Target, ribosome maturation factor RimM from Aureispira: MEYIEIGKIKKPHGLNGELKGTIDERFWGDVAKVDAFFVEQRGEKAPFFIEDLRGTETLILKFEDIDTKEDASLLTNKRLYLRRQDISLSEEEINDTGLEYSFLEGYTLKEEEAGRVGTIQYVDEYPQQEMATVDTGTKEILIPLRAAWIIDVDKNEKLVTMSLPEGLLDI

Starting design, a 66-residue minibinder: QSLADIPEKHRELWLEFLIDMLEGVIQEFKDEYGDNFTKEDVENYFRDIMPQYFGYYKELIDLYFQ

Predicted structure:
Amino acid sequence: MEYIEIGKIKKPHGLNGELKGTIDERFWGDVAKVDAFFVEQRGEKAPFFIEDLRGTETLILKFEDIDTKEDASLLTNKRLYLRRQDISLSEEEINDTGLEYSFLEGYTLKEEEAGRVGTIQYVDEYPQQEMATVDTGTKEILIPLRAAWIIDVDKNEKLVTMSLPEGLLDI
Amino acid sequence: QSLADIPEKHRELWLEFLIDMLEGVIQEFKDEYGDNFTKEDVENYFRDIMPQYFGYYKELIDLYFQ
């Protein structure tokens, strides 16, 4: 089963299980037609059935059986998926994220002096910049993808080389 | 972690990144909520989405809301 990331849960809203989140506008038409979102739990995509969904760019979402703030808090910062079969977009449209650096997902990140840092698992839009979530093998670290810090991109080797400020990798 | 712990050699590069993010987050709060958000709302957001940088942001947020 192929799953496509369409958005993200940010945080609880209110006391009765509602959640604030975002859904990429490319998928808003498809979202209106589905009855569940998938959320990764313990390494698997699990369905959460939609009871109510409202708003536009910032969405308020209520799932069945998520009825308290405590229940909702367990879903904080989780990514939202739809099955590929429920998405009307072409592969090209799905891959047109609007992000400058999303193509770096799956690349190895190397720092000029420190060497290999890890694998870029996600590239996400943050305010004013894109950030890579990098799996170092022992932890995940967030690294800003700033043009001035990117030295070289080798698409054949799937390798990006960066010059990072001293101390940033030590956090 | 504290802003004083940032290596002096590259402090301006660190601050550029941190301040850009803080200003962006504040603008998103203003766009979504107008004046109807708190210092604690901003702190909680950074604690949740950037825990590894939170010590730095706590200090910058304190300065911003001063």

The site on RimM combined a strand surface (Y126, Q129, M131, I141, L142, P144), the nearby R146 and W149, and the stretch from P165 to I171. The binder's first helix laid L13, W14, F17 and M21 across this largely hydrophobic area, while its E16 and D20 formed salt bridges with target R146. From the binder's third helix, Y53 hydrogen-bonded to the backbone of target L142. All structures and binding effects described here were predicted by computation, and none was measured.

## Candidate 1: L13F and Y33T

Substituting L13F and Y33T in the starting design gave a large predicted loss. Both positions lay in the first helix, where L13 had rested against target P165 and Y33 had hydrogen-bonded to target K20. The candidate could not be placed reliably on the target, so there were no new contacts to inspect, and this pair alone could not show which substitution was responsible.

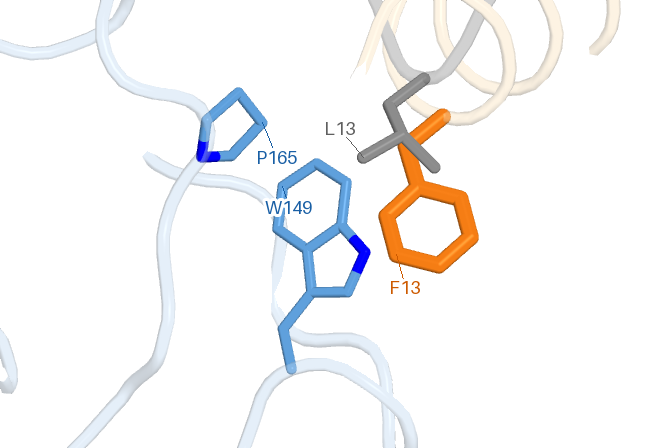
L13F beside target W149 and P165, with the old side chain in gray, the new one in orange and the target's residues in blue. Throughout, dashed lines are the polar contacts of just the one model drawn; only those that persist from model to model count as bonds in the text.

## Candidate 2: D20N and G24I

The pair D20N and G24I was strongly disfavored by the calculation relative to the starting design. Binder D20 had paired with target R146, and G24, a helical turn away, had only grazed target P127 and Q128. No dependable bound structure emerged. Removing the negative charge or crowding the space beside the glycine could each have contributed.

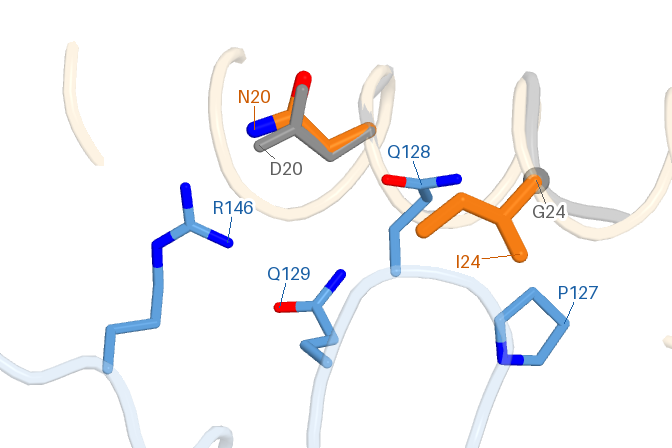
D20N and G24I, with the variant laid onto the earlier design's pose near target P127, Q128, Q129 and R146.

## Candidate 3: D20V

With D20V alone, the design was expected to be a much weaker binder than the start. Valine could not replace aspartate's salt bridge to target R146, and the binding mode became uncertain. The lost charge pair was a plausible cause, although valine's β-branched side chain is also a poor fit for helices.

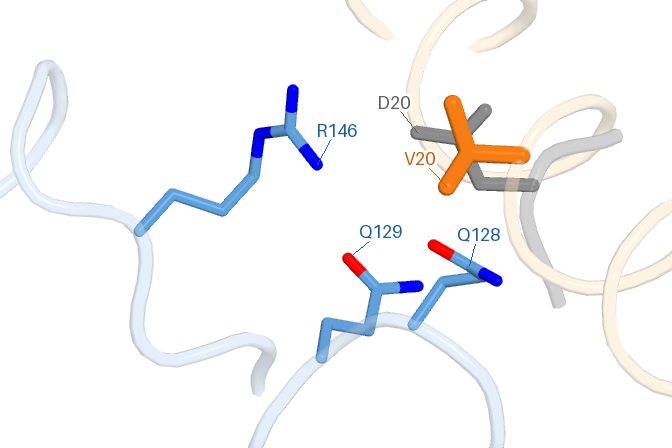
D20V with target Q128, Q129 and R146.

## Candidate 4: D20E

D20E was expected to enhance affinity, and this candidate became the running best. Glutamate kept the salt bridge to target R146. Elsewhere, binder M50 gained contact with target L142 and binder Y53 with target L168, while binder Q52 lost contact with target I171. The extra methylene may have let the charges pair with less strain, and glutamate is also a better helix former than aspartate.

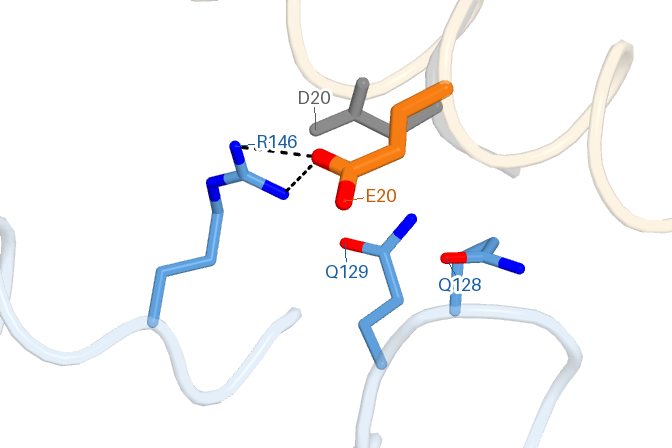
D20E with target Q128, Q129 and R146.

## Candidate 5: L13F

L13F, made by itself on the new running best, was computed to be highly unfavorable. Leucine had lain against target P165, whereas the phenylalanine variant had no trustworthy placement. A rigid aromatic ring may have been too bulky for this spot. The result suggested that L13F could account for the loss in candidate 1, though it left the effect of Y33T unknown.

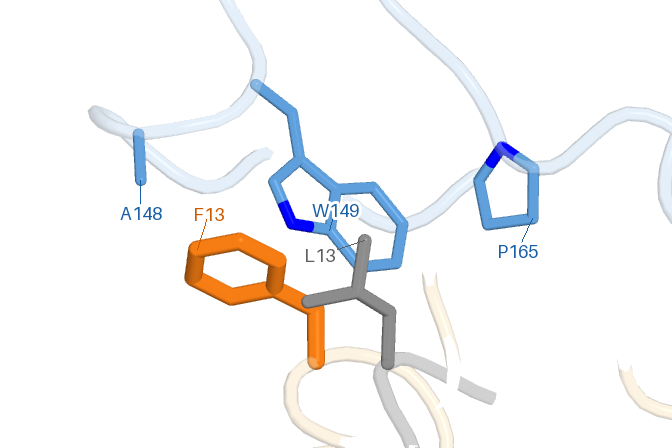
L13F with target A148, W149 and P165.

## Candidate 6: D48E

D48E, in the second helix, left predicted affinity about the same and was not kept. The backbone of binder D48 had hydrogen-bonded to target N77, while E48 only brushed target K11 and T76. That hydrogen bond apparently contributed little, at least with a negative charge retained at this position.

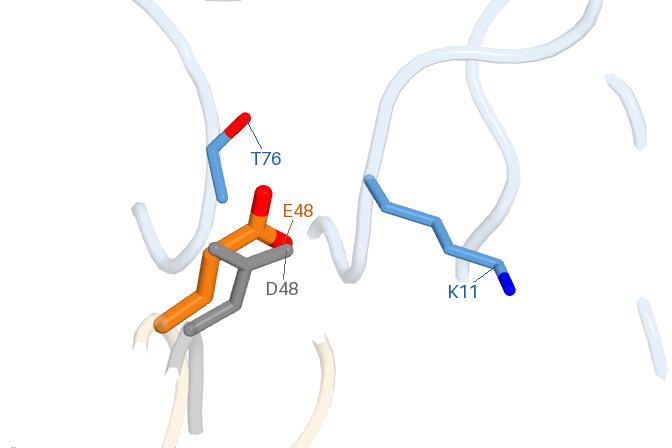
D48E with target K11 and T76.

## Candidate 7: I6L and H10D

Together, I6L and H10D produced a predicted gain, and both were carried forward. They lay in the loop before the first helix, where position 6 had no persistent target contact with either side chain. Like the histidine before it, D10 sat against target P165 and hydrogen-bonded to the backbone of target E166, but it also brought a negative charge near that glutamate.

The backbone of binder I49 gained a hydrogen bond to target Y126, and binder Q52 regained target I171. The contacts that binder M50 and Y53 had acquired in candidate 4 disappeared. These mixed changes did not clearly explain the gain, and neither substitution could be credited alone.

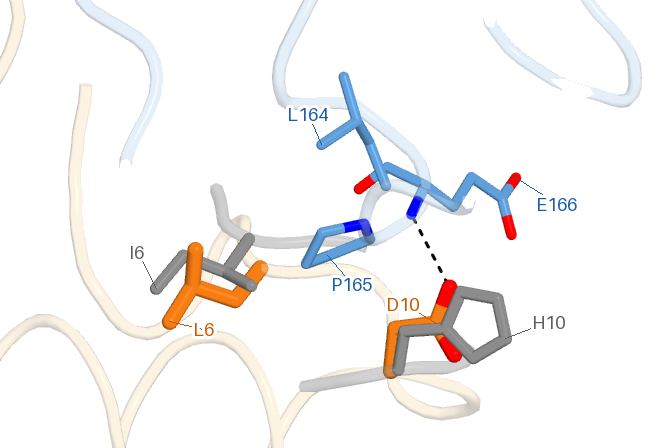
H10D and I6L with target L164, P165 and E166.

## Candidate 8: L13E

The calculation was essentially indifferent to L13E, so the running best kept its leucine. Packing against target P165 gave way to glancing contact with target W149 and P165. Binder F17 also lost contact with target Q129, and binder I49 lost its hydrogen bond to target Y126. Since a flexible, charged residue was tolerated, the trouble with phenylalanine seemed more likely to be its shape than the loss of leucine's packing.

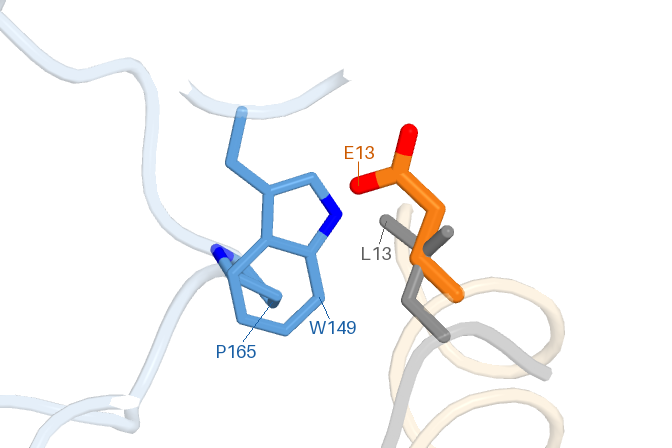
L13E with target W149 and P165.

## Candidate 9: E16A

E16A was computed to be roughly neutral and was not adopted. Alanine gave up a salt bridge from the first helix to target R146 and scarcely reached that residue. New polar contacts appeared elsewhere, from binder E32, Y33 and D41 to target H13, the P12 backbone and K69, respectively. They may have offset the loss, or the bridge may have mattered little while binder E20 still engaged the same arginine.

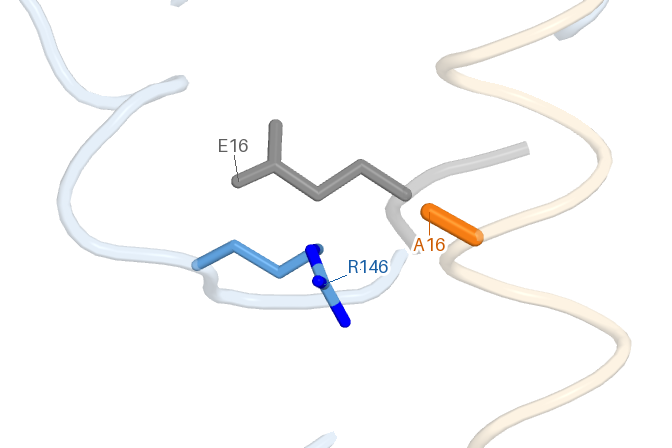
E16A with target R146.

## Candidate 10: E28K

The charge reversal E28K was favored by the calculation and joined the running best. In the first helix, E28 had leaned on target P127, whereas K28 made only light contact with target P127 and E57. Binder F17 lost its contact with target Q129. With no added packing to explain the gain, a better charge match near the acidic target E57 was a reasonable inference, although no salt bridge was seen.

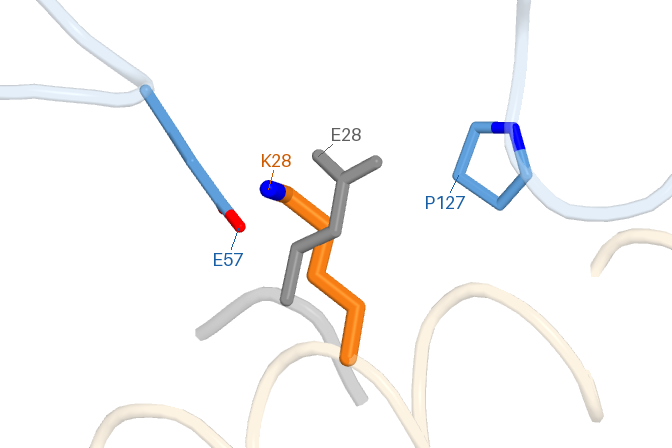
E28K with target E57 and P127.

## Candidate 11: F17Y

F17Y was expected to reduce affinity and was set aside. The phenylalanine had sat among target M131, P144, R146 and W149. Tyrosine kept those neighbors and added target Q129, while binder I49 lost its backbone hydrogen bond to target Y126. Placing a hydroxyl in a mostly nonpolar pocket may have cost more in desolvation than the added contact returned.

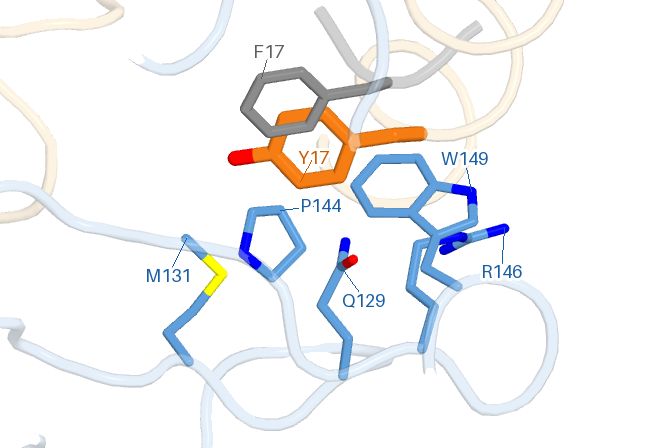
F17Y with target Q129, M131, P144, R146 and W149.

## Candidate 12: P7M

P7M brought a predicted loss against the running best. The loop proline had rested on target E166, but methionine found no lasting partner. Binder K9 picked up contact with target E166, binder E16 settled against target R146, and binder F17 traded target R146 for Q129. Proline's restricted backbone may have helped hold the loop in a shape suited to the target.

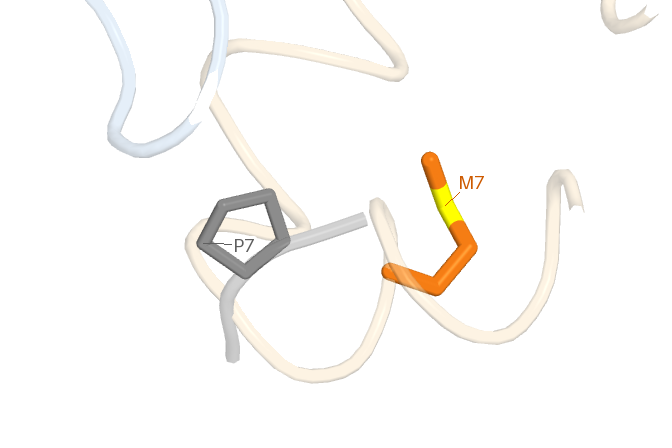
P7M, with the old binder laid onto the new pose and no target residue close enough to be drawn.

## Candidate 13: W14Y

The W14Y candidate was expected to be a weaker binder than the running best. Tryptophan had spanned target P165, G167, L168 and I171 and hydrogen-bonded to the backbone of target E166. Of these, tyrosine retained only P165 and L168. New contacts from binder P7 to target G167 and binder Q52 to target L142 evidently did not compensate. The site appeared to suit both the breadth of the indole ring and the position of its NH donor.

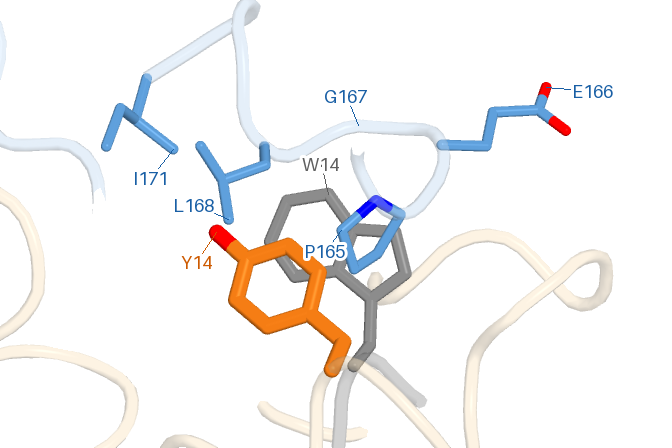
W14Y with target P165, E166, G167, L168 and I171.

## Candidate 14: E16W and Y53V

Combining E16W with Y53V was computed to be very unfavorable. In this running best, E16 made only marginal contact with target R146, and tryptophan did likewise. Binder Y53 had packed against target L142 and I171 and hydrogen-bonded to the L142 backbone, whereas valine merely skimmed target G167. Binder W14, M21 and I49 also lost interactions. The contacts pointed toward position 53, but the paired substitutions left that unproven.

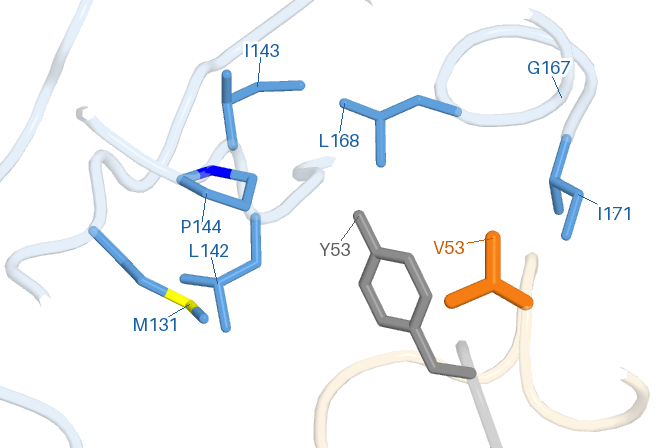
Y53V with target M131, L142, I143, P144, G167, L168 and I171.

## Candidate 15: Y53L

On its own, Y53L was expected to reduce affinity sharply. Leucine still reached target I171 but lost both the packing and the backbone hydrogen bond at target L142. Neighboring binder Q52 lost its hydrogen bond to the backbone of target E140, and binder M21 and I49 lost interactions with target P127 and Y126, respectively. Hydrophobicity alone seemed insufficient here, and tyrosine may have anchored the third helix against the target strand.

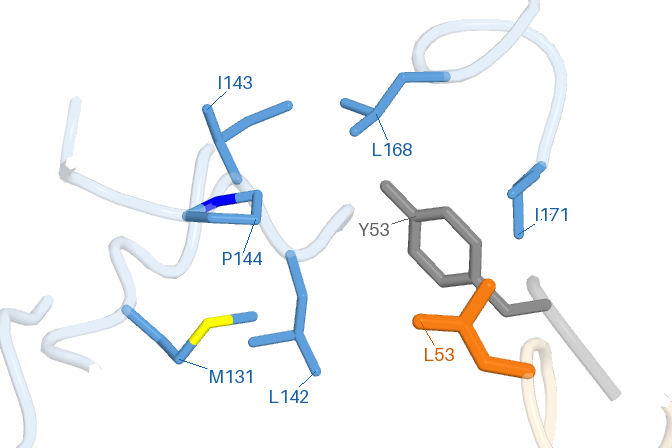
Y53L with target M131, L142, I143, P144, L168 and I171.

## Candidate 16: L13V and Y53H

L13V with Y53H gave a large predicted loss. Binder V13 lay against target W149 as well as P165. Binder H53 met target L168 in place of L142 and I171, without the backbone hydrogen bond, and binder W14 and F17 lost target G167 and M131, respectively. Histidine, though aromatic and polar, may have been too short to stand in for tyrosine. That reading fitted the other substitutions at position 53, but a contribution from L13V could not be excluded.

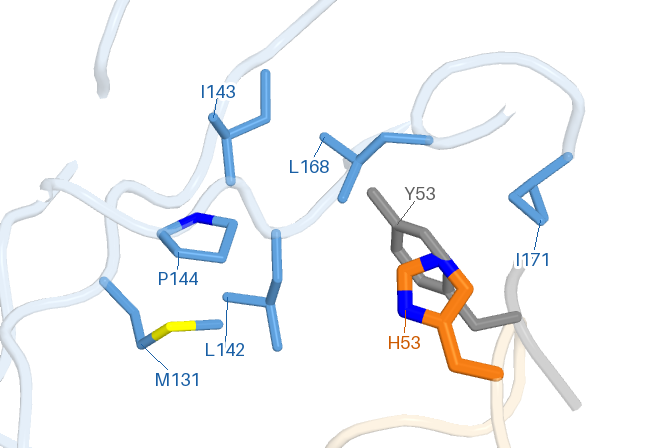
Y53H with target M131, L142, I143, P144, L168 and I171.

## Candidate 17: D10E

D10E was disfavored by the calculation. Glutamate preserved the contact with target P165 and the hydrogen bond to the backbone of target E166, and it added packing against E166. Both acids placed a like charge near that residue, so the contacts gave no clear explanation. The longer side chain might have increased the repulsion or supported the loop less well.

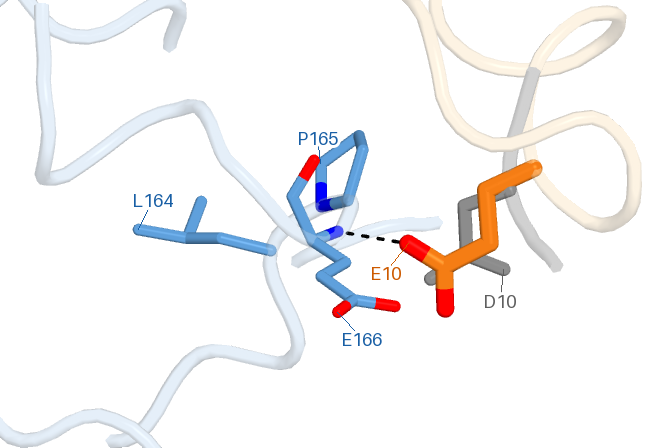
D10E with target L164, P165 and E166.

## Candidate 18: L13M

L13M made no appreciable difference to predicted binding and was not retained. Methionine reached target W149 and L164 in addition to P165. Nearby, binder L6 and D10 gained packing on target E166 as binder P7 lost it, and binder W14 lost target G167. As with glutamate, a flexible side chain seemed to fit at position 13 without offering a net advantage.

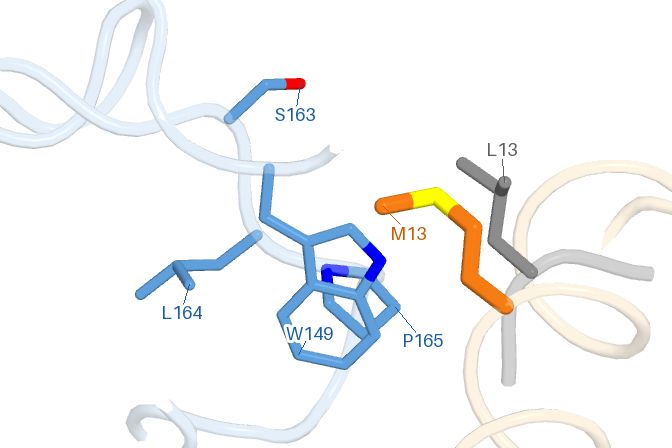
L13M with target W149, S163, L164 and P165.

## The final design

Candidate 10 was the best overall, carrying I6L, H10D, D20E and E28K. It was expected to be a much stronger binder than the starting design, and its interface was predicted with confidence.

Final sequence: QSLADLPEKDRELWLEFLIEMLEGVIQKFKDEYGDNFTKEDVENYFRDIMPQYFGYYKELIDLYFQ

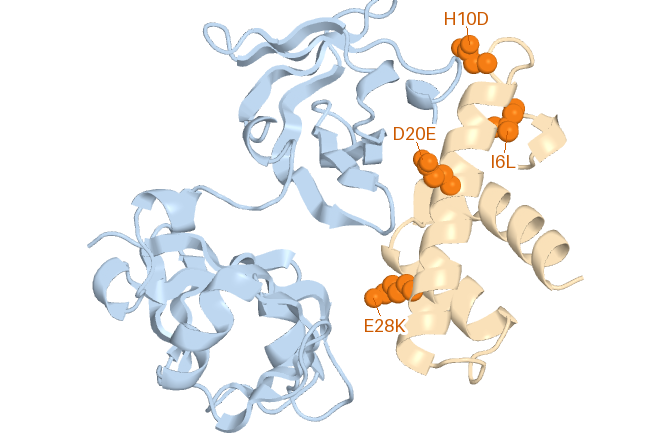
The whole final complex, with the target in pale blue, the binder in pale orange and the side chains that differ from the start as orange spheres.

## What this target wants from a binder

The predictions favored an interface built on the binder's aromatic residues W14, F17 and Y53. Tryptophan at 14 covered the target's P165 to I171 stretch and bonded to its backbone, while phenylalanine at 17 suited the pocket lined by target M131, P144 and W149. Tyrosine was disfavored at both positions. At 53, tyrosine combined packing with a hydrogen bond to the target L142 backbone, and every candidate lacking it showed a large predicted loss. Binder M21, V25, I49, M50 and Q52 extended the interface, but their preferences were not tested.

Around this core, the calculation favored an acid at binder position 20 facing target R146, with glutamate ahead of aspartate, and lysine over glutamate at binder position 28, near target E57. In the binder's opening loop it favored P7, the L6 and D10 pair, and aspartate over glutamate at 10. Binder position 16 tolerated alanine, 48 tolerated glutamate, and 13 accepted leucine, methionine or glutamate. By these predictions, the changes most worth avoiding were placing phenylalanine at 13, removing the acid at 20 and replacing the tyrosine at 53.